Biochemist: A lone cysteine sits in the binding site of this target, a DNA-binding protein from Pseudomonas. The binder is a nanobody, numbered straight along its chain.

Target: MMEAVTGTIKVYNRNTREGLIALDGDDELVCLDHLSSAYTRWREGQRVQFARIHRPKGVFAFRIRLI

Starting binder: QVQLVESGGGLVQAGGSLRLSCAVSGRTSSPTLMGWFRQAPGKEREFVATIITTVNITLYADSVKGRFTISRDTAKNMVFLQMNSLKIEDTALYYCAVRYGKLTTELYSESGYDYWGQGTQVTVSS

The two are predicted to dock like this:
Amino acid sequence: MMEAVTGTIKVYNRNTREGLIALDGDDELVCLDHLSSAYTRWREGQRVQFARIHRPKGVFAFRIRLI
Amino acid sequence: QVQLVESGGGLVQAGGSLRLSCAVSGRTSSPTLMGWFRQAPGKEREFVATIITTVNITLYADSVKGRFTISRDTAKNMVFLQMNSLKIEDTALYYCAVRYGKLTTELYSESGYDYWGQGTQVTVSS
Repeated sequence: MMEAVTGTIKVYNRNTREGLIALDGDDELVCLDHLSSAYTRWREGQRVQFARIHRPKGVFAFRIRLI
Repeated sequence: QVQLVESGGGLVQAGGSLRLSCAVSGRTSSPTLMGWFRQAPGKEREFVATIITTVNITLYADSVKGRFTISRDTAKNMVFLQMNSLKIEDTALYYCAVRYGKLTTELYSESGYDYWGQGTQVTVSS
């Protein structure tokens, strides 16, 4: 079972479905792309819960939901 | 040993264009963050533009939005800055900077970047 974490959407491009999430309690940014979520209406400032997954090119969010 | 080499600076009239290039070498892995900063005489070095390579997101300082475009060539490990509609206040030494590994919230500040070039001079005349 992946550990759930929380954060804030910092930027999201609806055309490319790519974005960044600022992790709570840390200076880490976690990547978001089309594999992270089929939802295309993310906006800067939204609070989310998600799991982190390590892919070859970086750490990506997975199973993202609004909170 | 990571090395960054900027090129493409020079003298240009206000309203003109220049394209800066930065070649990054020294590692087999690609940077996660590639950006441009600039420093005018007597001022602190300031953020200009950056690209987050893992998700291809570009970010710009307000002063350059709509005039400058950052891009990269993944195969050649290069980053570029296309500068259009240049103004006298764009006169500065322009630095390329990169980060490898974990991305942090320090996207707009020097502390977010690990390796720096020596800079290329851009001079805009009236």

Structural biologist: Every structure here is a computed model, and every outcome a prediction drawn from it. Initially, the binder's CDR2 loop covers the target's Leu20 and that cysteine, Cys31, while CDR3 runs along Asp27 to Leu29.

Biochemist: In CDR3, Thr105 pairs backbones with the target's Asp27, and both it and Leu107 touch Leu29. Does p.Thr105Leu + p.Leu107Thr give the target a stronger partner?

Structural biologist: No, a weaker one is predicted. Leu105 keeps its contacts, but Thr107 hardly reaches Leu29. Lost nonpolar cover may be responsible, though the replacements aren't separated.

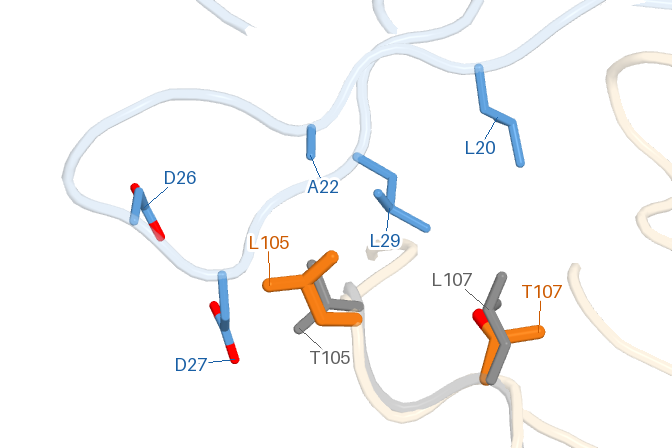
p.Thr105Leu + p.Leu107Thr near the target's Asp27 and Leu29, with old side chains gray, new ones orange and target residues blue. The close-ups each come from a single predicted structure, whose polar contacts are dashed; the description keeps to bonds found in a majority of the models.

Biochemist: Asn56 in CDR2 grazes the target's Glu18. What do you anticipate from p.Asn56Tyr?

Structural biologist: Essentially no predicted change. Tyr56 hydrogen-bonds to Glu18 through its backbone, so the ring apparently adds little.

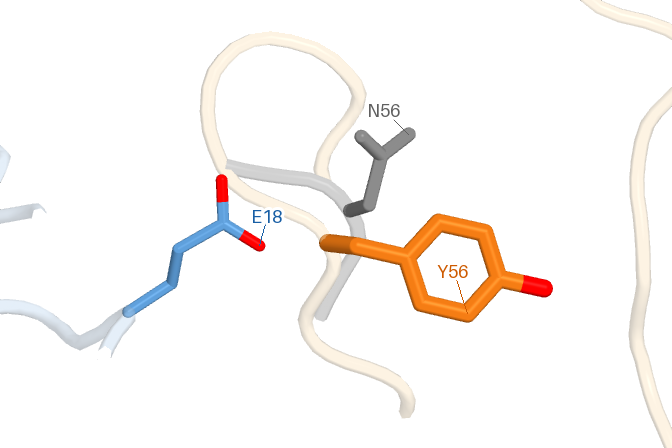
p.Asn56Tyr beside the target's Glu18.

Biochemist: Ile52 in CDR2 rests on the target's Leu20. What would you expect p.Ile52Val to do to binding?

Structural biologist: Probably strengthen it, and this mutant becomes the parent sequence, the base for further replacements. Val52 still meets Leu20, and the binder's Ile57 gains contact with Glu18. A smaller side chain may let the loop settle closer.

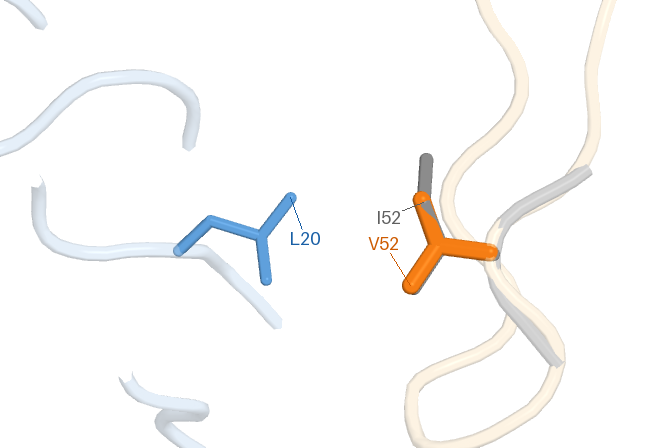
p.Ile52Val against the target's Leu20.

Biochemist: In CDR3, Thr104 touches the target's Asp27, while Glu106 has no steady partner. What is the impact of p.Thr104Leu + p.Glu106Lys?

Structural biologist: Predicted binding strength increases, and both are carried forward. Leu104 lies against Leu29 and takes over backbone pairing with it from the binder's Leu103. Thr105 loses its bond to Asp27, which Lys106 just brushes, while Thr54 gains packing against the target's Cys31, Lys57 and Phe60. Either better nonpolar packing or the charge reversal near acidic Asp27 could help.

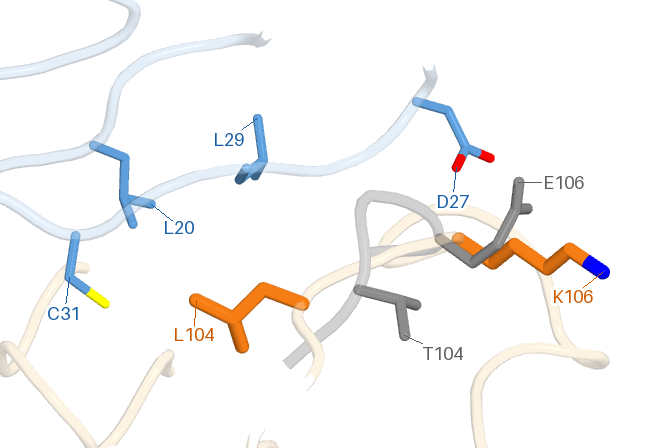
p.Thr104Leu + p.Glu106Lys near the target's Asp27 and Leu29, with the old binder laid onto the new pose.

Biochemist: Ile57 covers the target's Val11, Glu18, Gly19 and Leu20, and Tyr108 in CDR3 hydrogen-bonds to Lys10. True or false: p.Ile57Val + p.Tyr108His boosts affinity.

Structural biologist: False; predicted affinity falls sharply. Val57 misses Glu18, His108 has no steady contact, and Thr54 leaves Cys31 and Phe60. Shortening both side chains may unseat the binder.

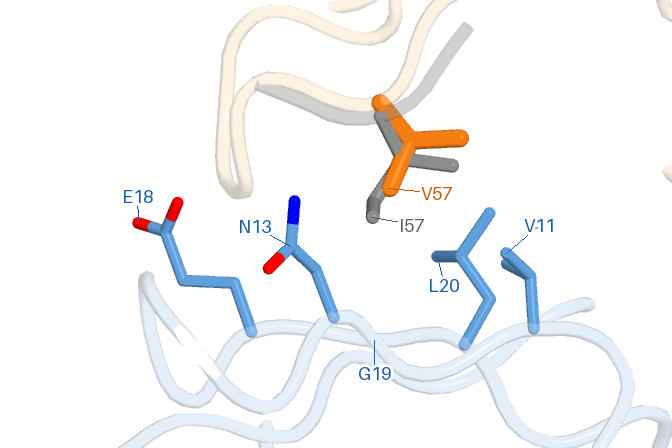
p.Ile57Val by the target's Val11, Glu18, Gly19 and Leu20.

Biochemist: Leu107 leans on the target's Leu29. Does p.Leu107Met make a stronger partner than the parent sequence?

Structural biologist: No, a weaker one in the model. Met107 still reaches Leu29, but the binder's Leu59 loses Lys10. A flexible, unbranched chain perhaps fits less snugly.

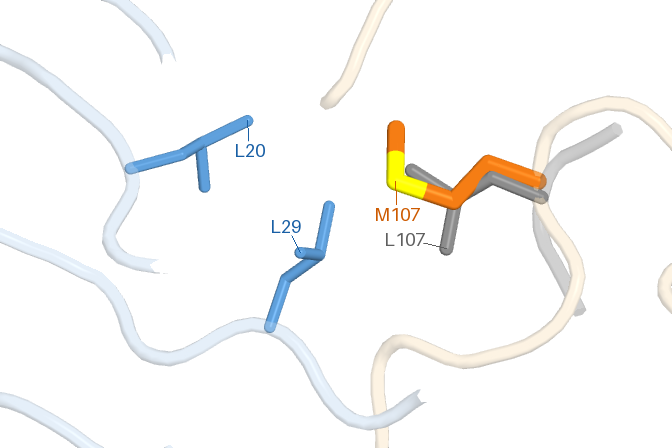
p.Leu107Met near the target's Leu20 and Leu29.

Biochemist: That Leu59, in CDR2, sits against the target's Lys10. What outcome do you anticipate for p.Leu59Tyr?

Structural biologist: A predicted decline. Tyr59 touches both Lys10 and Leu20, but Tyr108 loses its hydrogen bond and Thr54 slips off Cys31 and Phe60. The ring may crowd its neighbours.

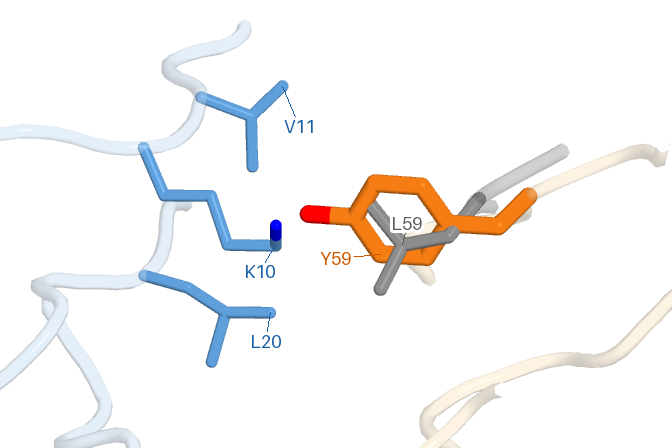
p.Leu59Tyr by the target's Lys10, Val11 and Leu20.

Biochemist: Leu103 contacts the target's Glu28, and Lys106 skims Asp27. What should p.Leu103Val + p.Lys106Thr do to binding?

Structural biologist: Probably weaken it. Val103 pairs backbones with Leu29, Thr106 has no lasting contact, and CDR3 returns toward its starting arrangement. The binder's Lys102 gains a salt bridge with Glu28, but that seemingly cannot offset Thr54's lost packing on Cys31, Lys57 and Phe60.

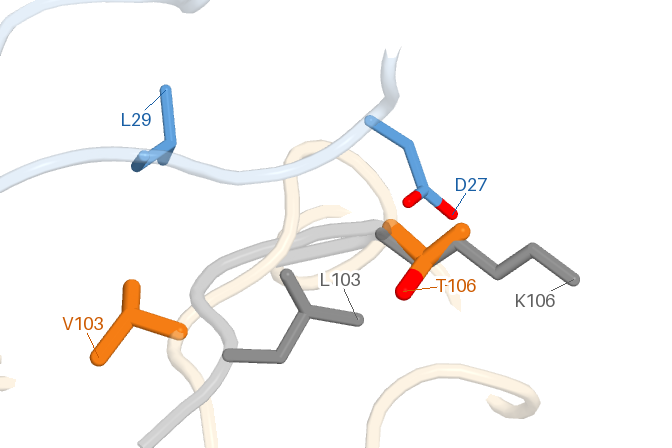
p.Leu103Val + p.Lys106Thr near the target's Asp27 and Leu29, with the old binder superposed on the new pose.

Biochemist: In the parent sequence, Lys102 hydrogen-bonds to the target's Arg55 backbone and touches Pro56 and Gly58. How does p.Lys102Ile affect binding?

Structural biologist: Predicted strength is unaffected, so lysine stays. Ile102 keeps only Gly58, suggesting that the hydrogen bond is worth little.

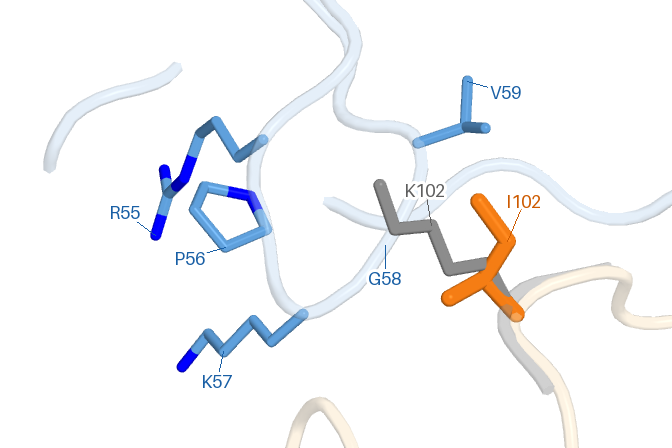
p.Lys102Ile beside the target's Arg55, Pro56 and Gly58.

Biochemist: Val52 meets the target's Leu20, and Leu104 packs and pairs with Leu29. True or false: p.Val52Gly + p.Leu104Val raises affinity.

Structural biologist: False; modelled affinity drops steeply. Gly52 loses Leu20, and Val104 moves to Asp27, handing Leu29 back to Leu103. Removing nonpolar bulk at both sites is a plausible cause.

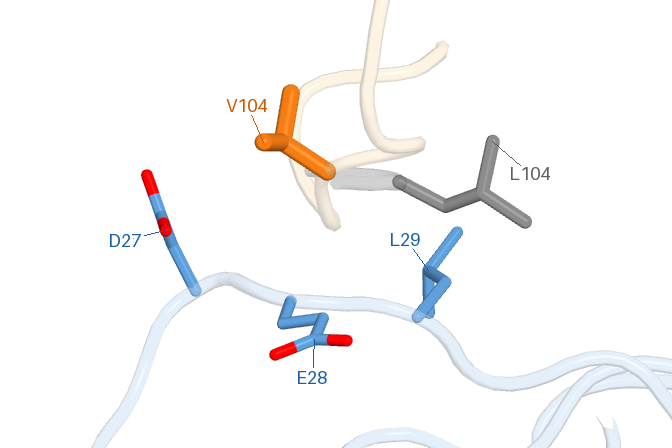
p.Leu104Val by the target's Asp27, Glu28 and Leu29, with the old binder overlaid on the new pose.

Biochemist: Leu103 lies against the target's Glu28, and Leu107 against Leu29. Is p.Leu103Arg + p.Leu107Val a stronger partner?

Structural biologist: Yes, it is predicted to be, and it becomes the parent sequence. Arg103 forms a salt bridge with Glu28, and Val107 retains Leu29. Thr105 now touches Glu28, Lys106 pairs backbones with Asp27, and Leu59 shifts from Lys10 to Leu20. Arginine should suit an acidic neighbour better than leucine, but neither replacement is isolated.

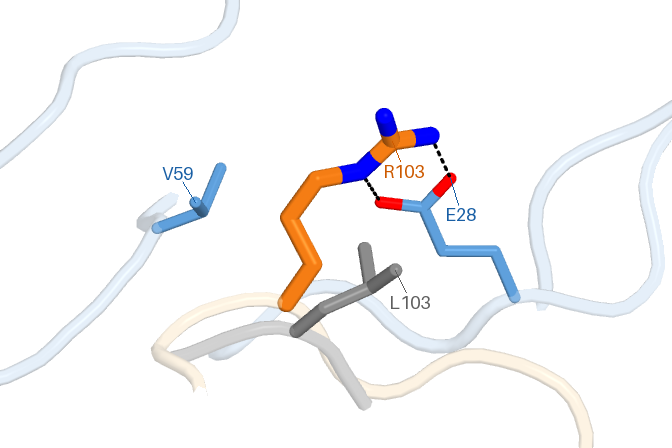
p.Leu103Arg near the target's Glu28 and Val59.

Biochemist: With Val107 resting on the target's Leu29, what do you anticipate from p.Val107Tyr?

Structural biologist: A decline in predicted binding. Tyr107 keeps Leu29 and hydrogen-bonds to Lys10, but Lys106 loses Asp27 and Thr105 loses Glu28. The bulky ring probably displaces the loop.

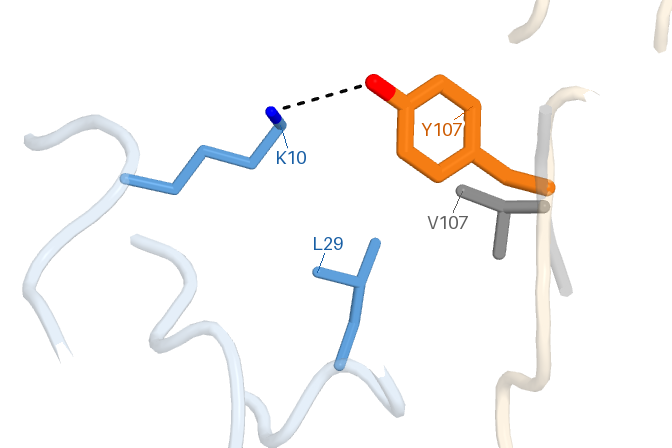
p.Val107Tyr beside the target's Lys10 and Leu29.

Biochemist: Thr54 in CDR2 nestles against the target's Cys31, Lys57 and Phe60, its backbone bonding to Lys57. Tyr108 hydrogen-bonds to Lys10. What would p.Thr54Leu + p.Tyr108Glu do to binding?

Structural biologist: Probably weaken it. Glu108 makes a salt bridge with Lys10, but Leu54 gives up Phe60 and the backbone bond. Leucine may be too large there, although the glutamate could also contribute.

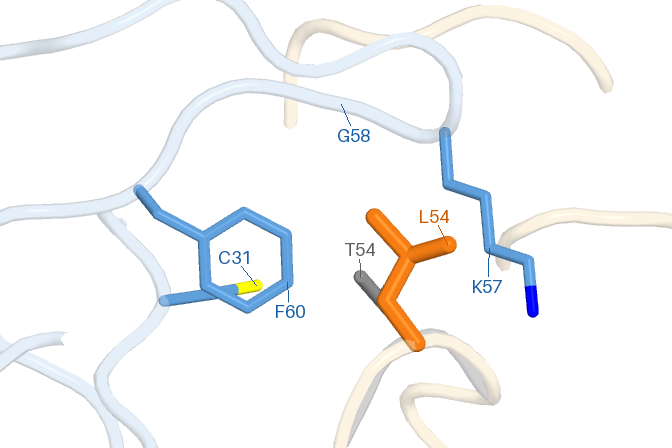
p.Thr54Leu among the target's Cys31, Lys57 and Phe60.

Biochemist: At that same threonine, what is the impact of p.Thr54Trp?

Structural biologist: Computed binding strength decreases greatly. Trp54 touches Cys31, Lys57 and Gly58 and bonds to the Lys57 backbone, but misses Phe60, while the binder's Val55 comes off Leu20. This space seems to need a small residue.

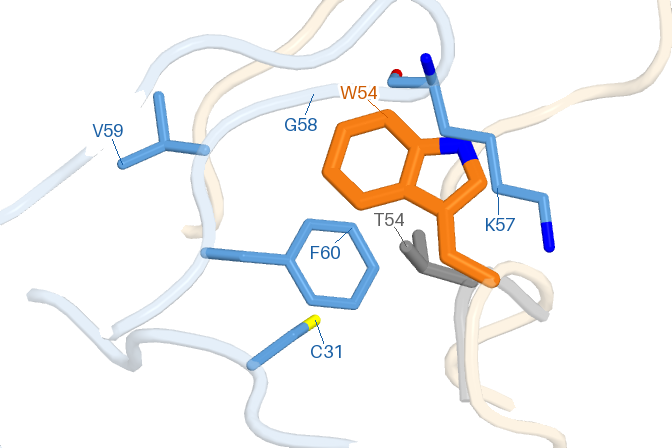
p.Thr54Trp by the target's Cys31, Lys57, Gly58 and Phe60.

Biochemist: Arg103 bridges to the target's Glu28, and Leu104 holds Leu29. True or false: p.Arg103Gly + p.Leu104Phe improves affinity.

Structural biologist: False; expected affinity goes far down. Gly103 merely grazes the target's Val59. Phe104 keeps the backbone pairing but packs against Cys31 instead of Leu29. The lost salt bridge, a floppier loop or the redirected side chain could each matter.

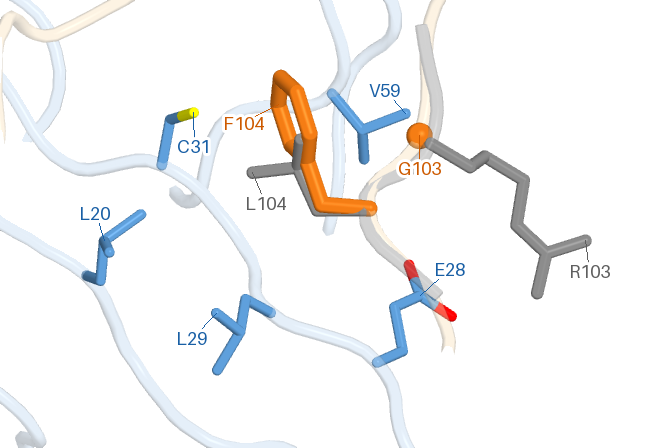
p.Arg103Gly + p.Leu104Phe near the target's Glu28, Leu29, Cys31 and Val59.

Biochemist: Asn56 still only brushes the target's Glu18. Does p.Asn56Gln give a stronger partner?

Structural biologist: No, an equivalent one by prediction. Gln56 is just as loosely engaged, consistent with a peripheral position.

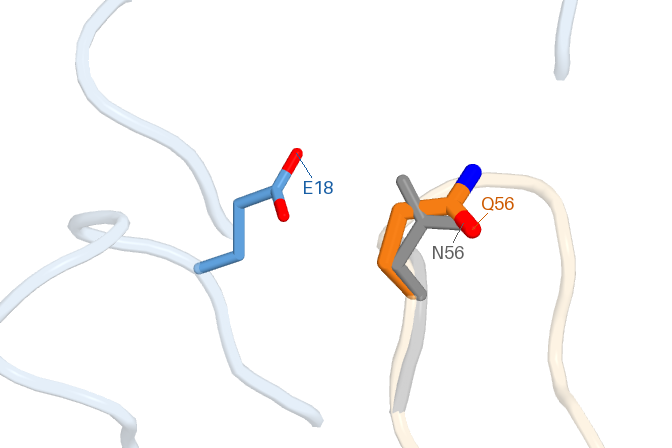
p.Asn56Gln next to the target's Glu18.

Biochemist: Tyr108 has its hydrogen bond to the target's Lys10. What do you anticipate from p.Tyr108Leu?

Structural biologist: Essentially no change in the prediction. Leu108 makes no steady contact, and Leu59 moves from Leu20 to Lys10. The bond looks dispensable in this parent sequence.

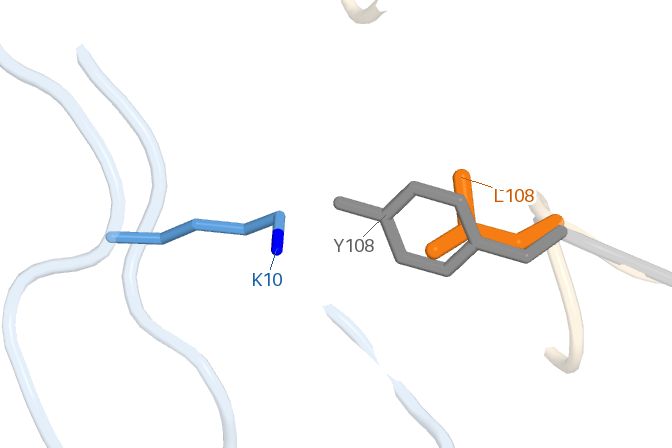
p.Tyr108Leu near the target's Lys10.

Biochemist: Ile57 covers the target's Val11, Gly19 and Leu20, and Thr105 touches Glu28. What would you expect p.Ile57Leu + p.Thr105Ile to do to binding?

Structural biologist: Probably nothing, so the parent sequence stands. Leu57 trades Val11 for Glu18, and Ile105 stays on Glu28. Thr54 and Lys102 lose their hydrogen bonds, but similar packing may suffice.

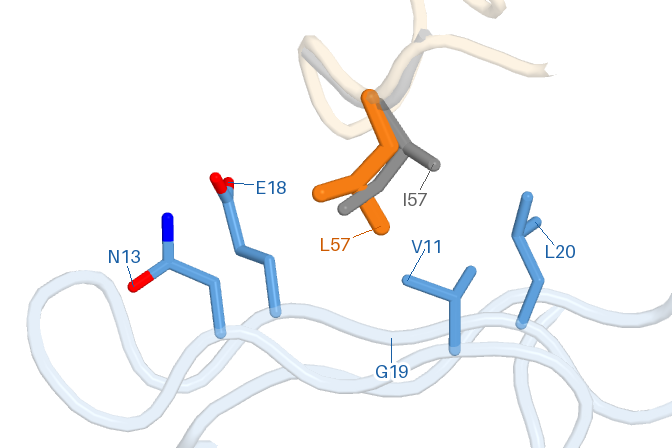
p.Ile57Leu by the target's Val11, Glu18, Gly19 and Leu20.

Biochemist: Which design comes out best overall?

Structural biologist: The one carrying p.Ile52Val + p.Leu103Arg + p.Thr104Leu + p.Glu106Lys + p.Leu107Val. It is predicted to bind far better than the start, with a confidently modelled interface.

Final binder: QVQLVESGGGLVQAGGSLRLSCAVSGRTSSPTLMGWFRQAPGKEREFVATIVTTVNITLYADSVKGRFTISRDTAKNMVFLQMNSLKIEDTALYYCAVRYGKRLTKVYSESGYDYWGQGTQVTVSS

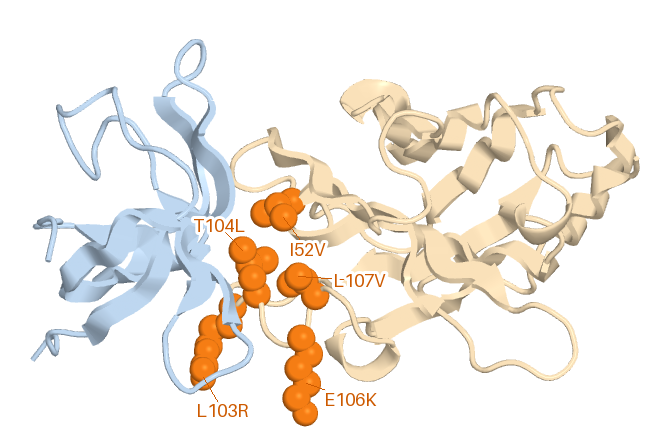
The whole final complex, with the target pale blue, the binder pale orange and side chains that differ from the start as orange spheres.

Biochemist: So what does this target want from a binder?

Structural biologist: In CDR2, the predictions favor compact side chains: Val52 on the target's Leu20, small Thr54 and Val55 against Cys31 and Phe60, and isoleucine or leucine at 57 over Gly19 and Leu20. In CDR3, they favor Leu104 and a branched aliphatic residue at 107 on Leu29, with basic Arg103 and Lys106 beside acidic Glu28 and Asp27, supported by backbone pairing. Those CDR3 gains come in pairs, so individual credit is uncertain.

Binder positions 56, 102 and 108 each tolerate some change. The models disfavor bulk at 54, tyrosine at 59 or 107, methionine at 107, and the mutants with glycine at 52 or 103. A new hydrogen bond or salt bridge does not seem to repay disturbed packing elsewhere.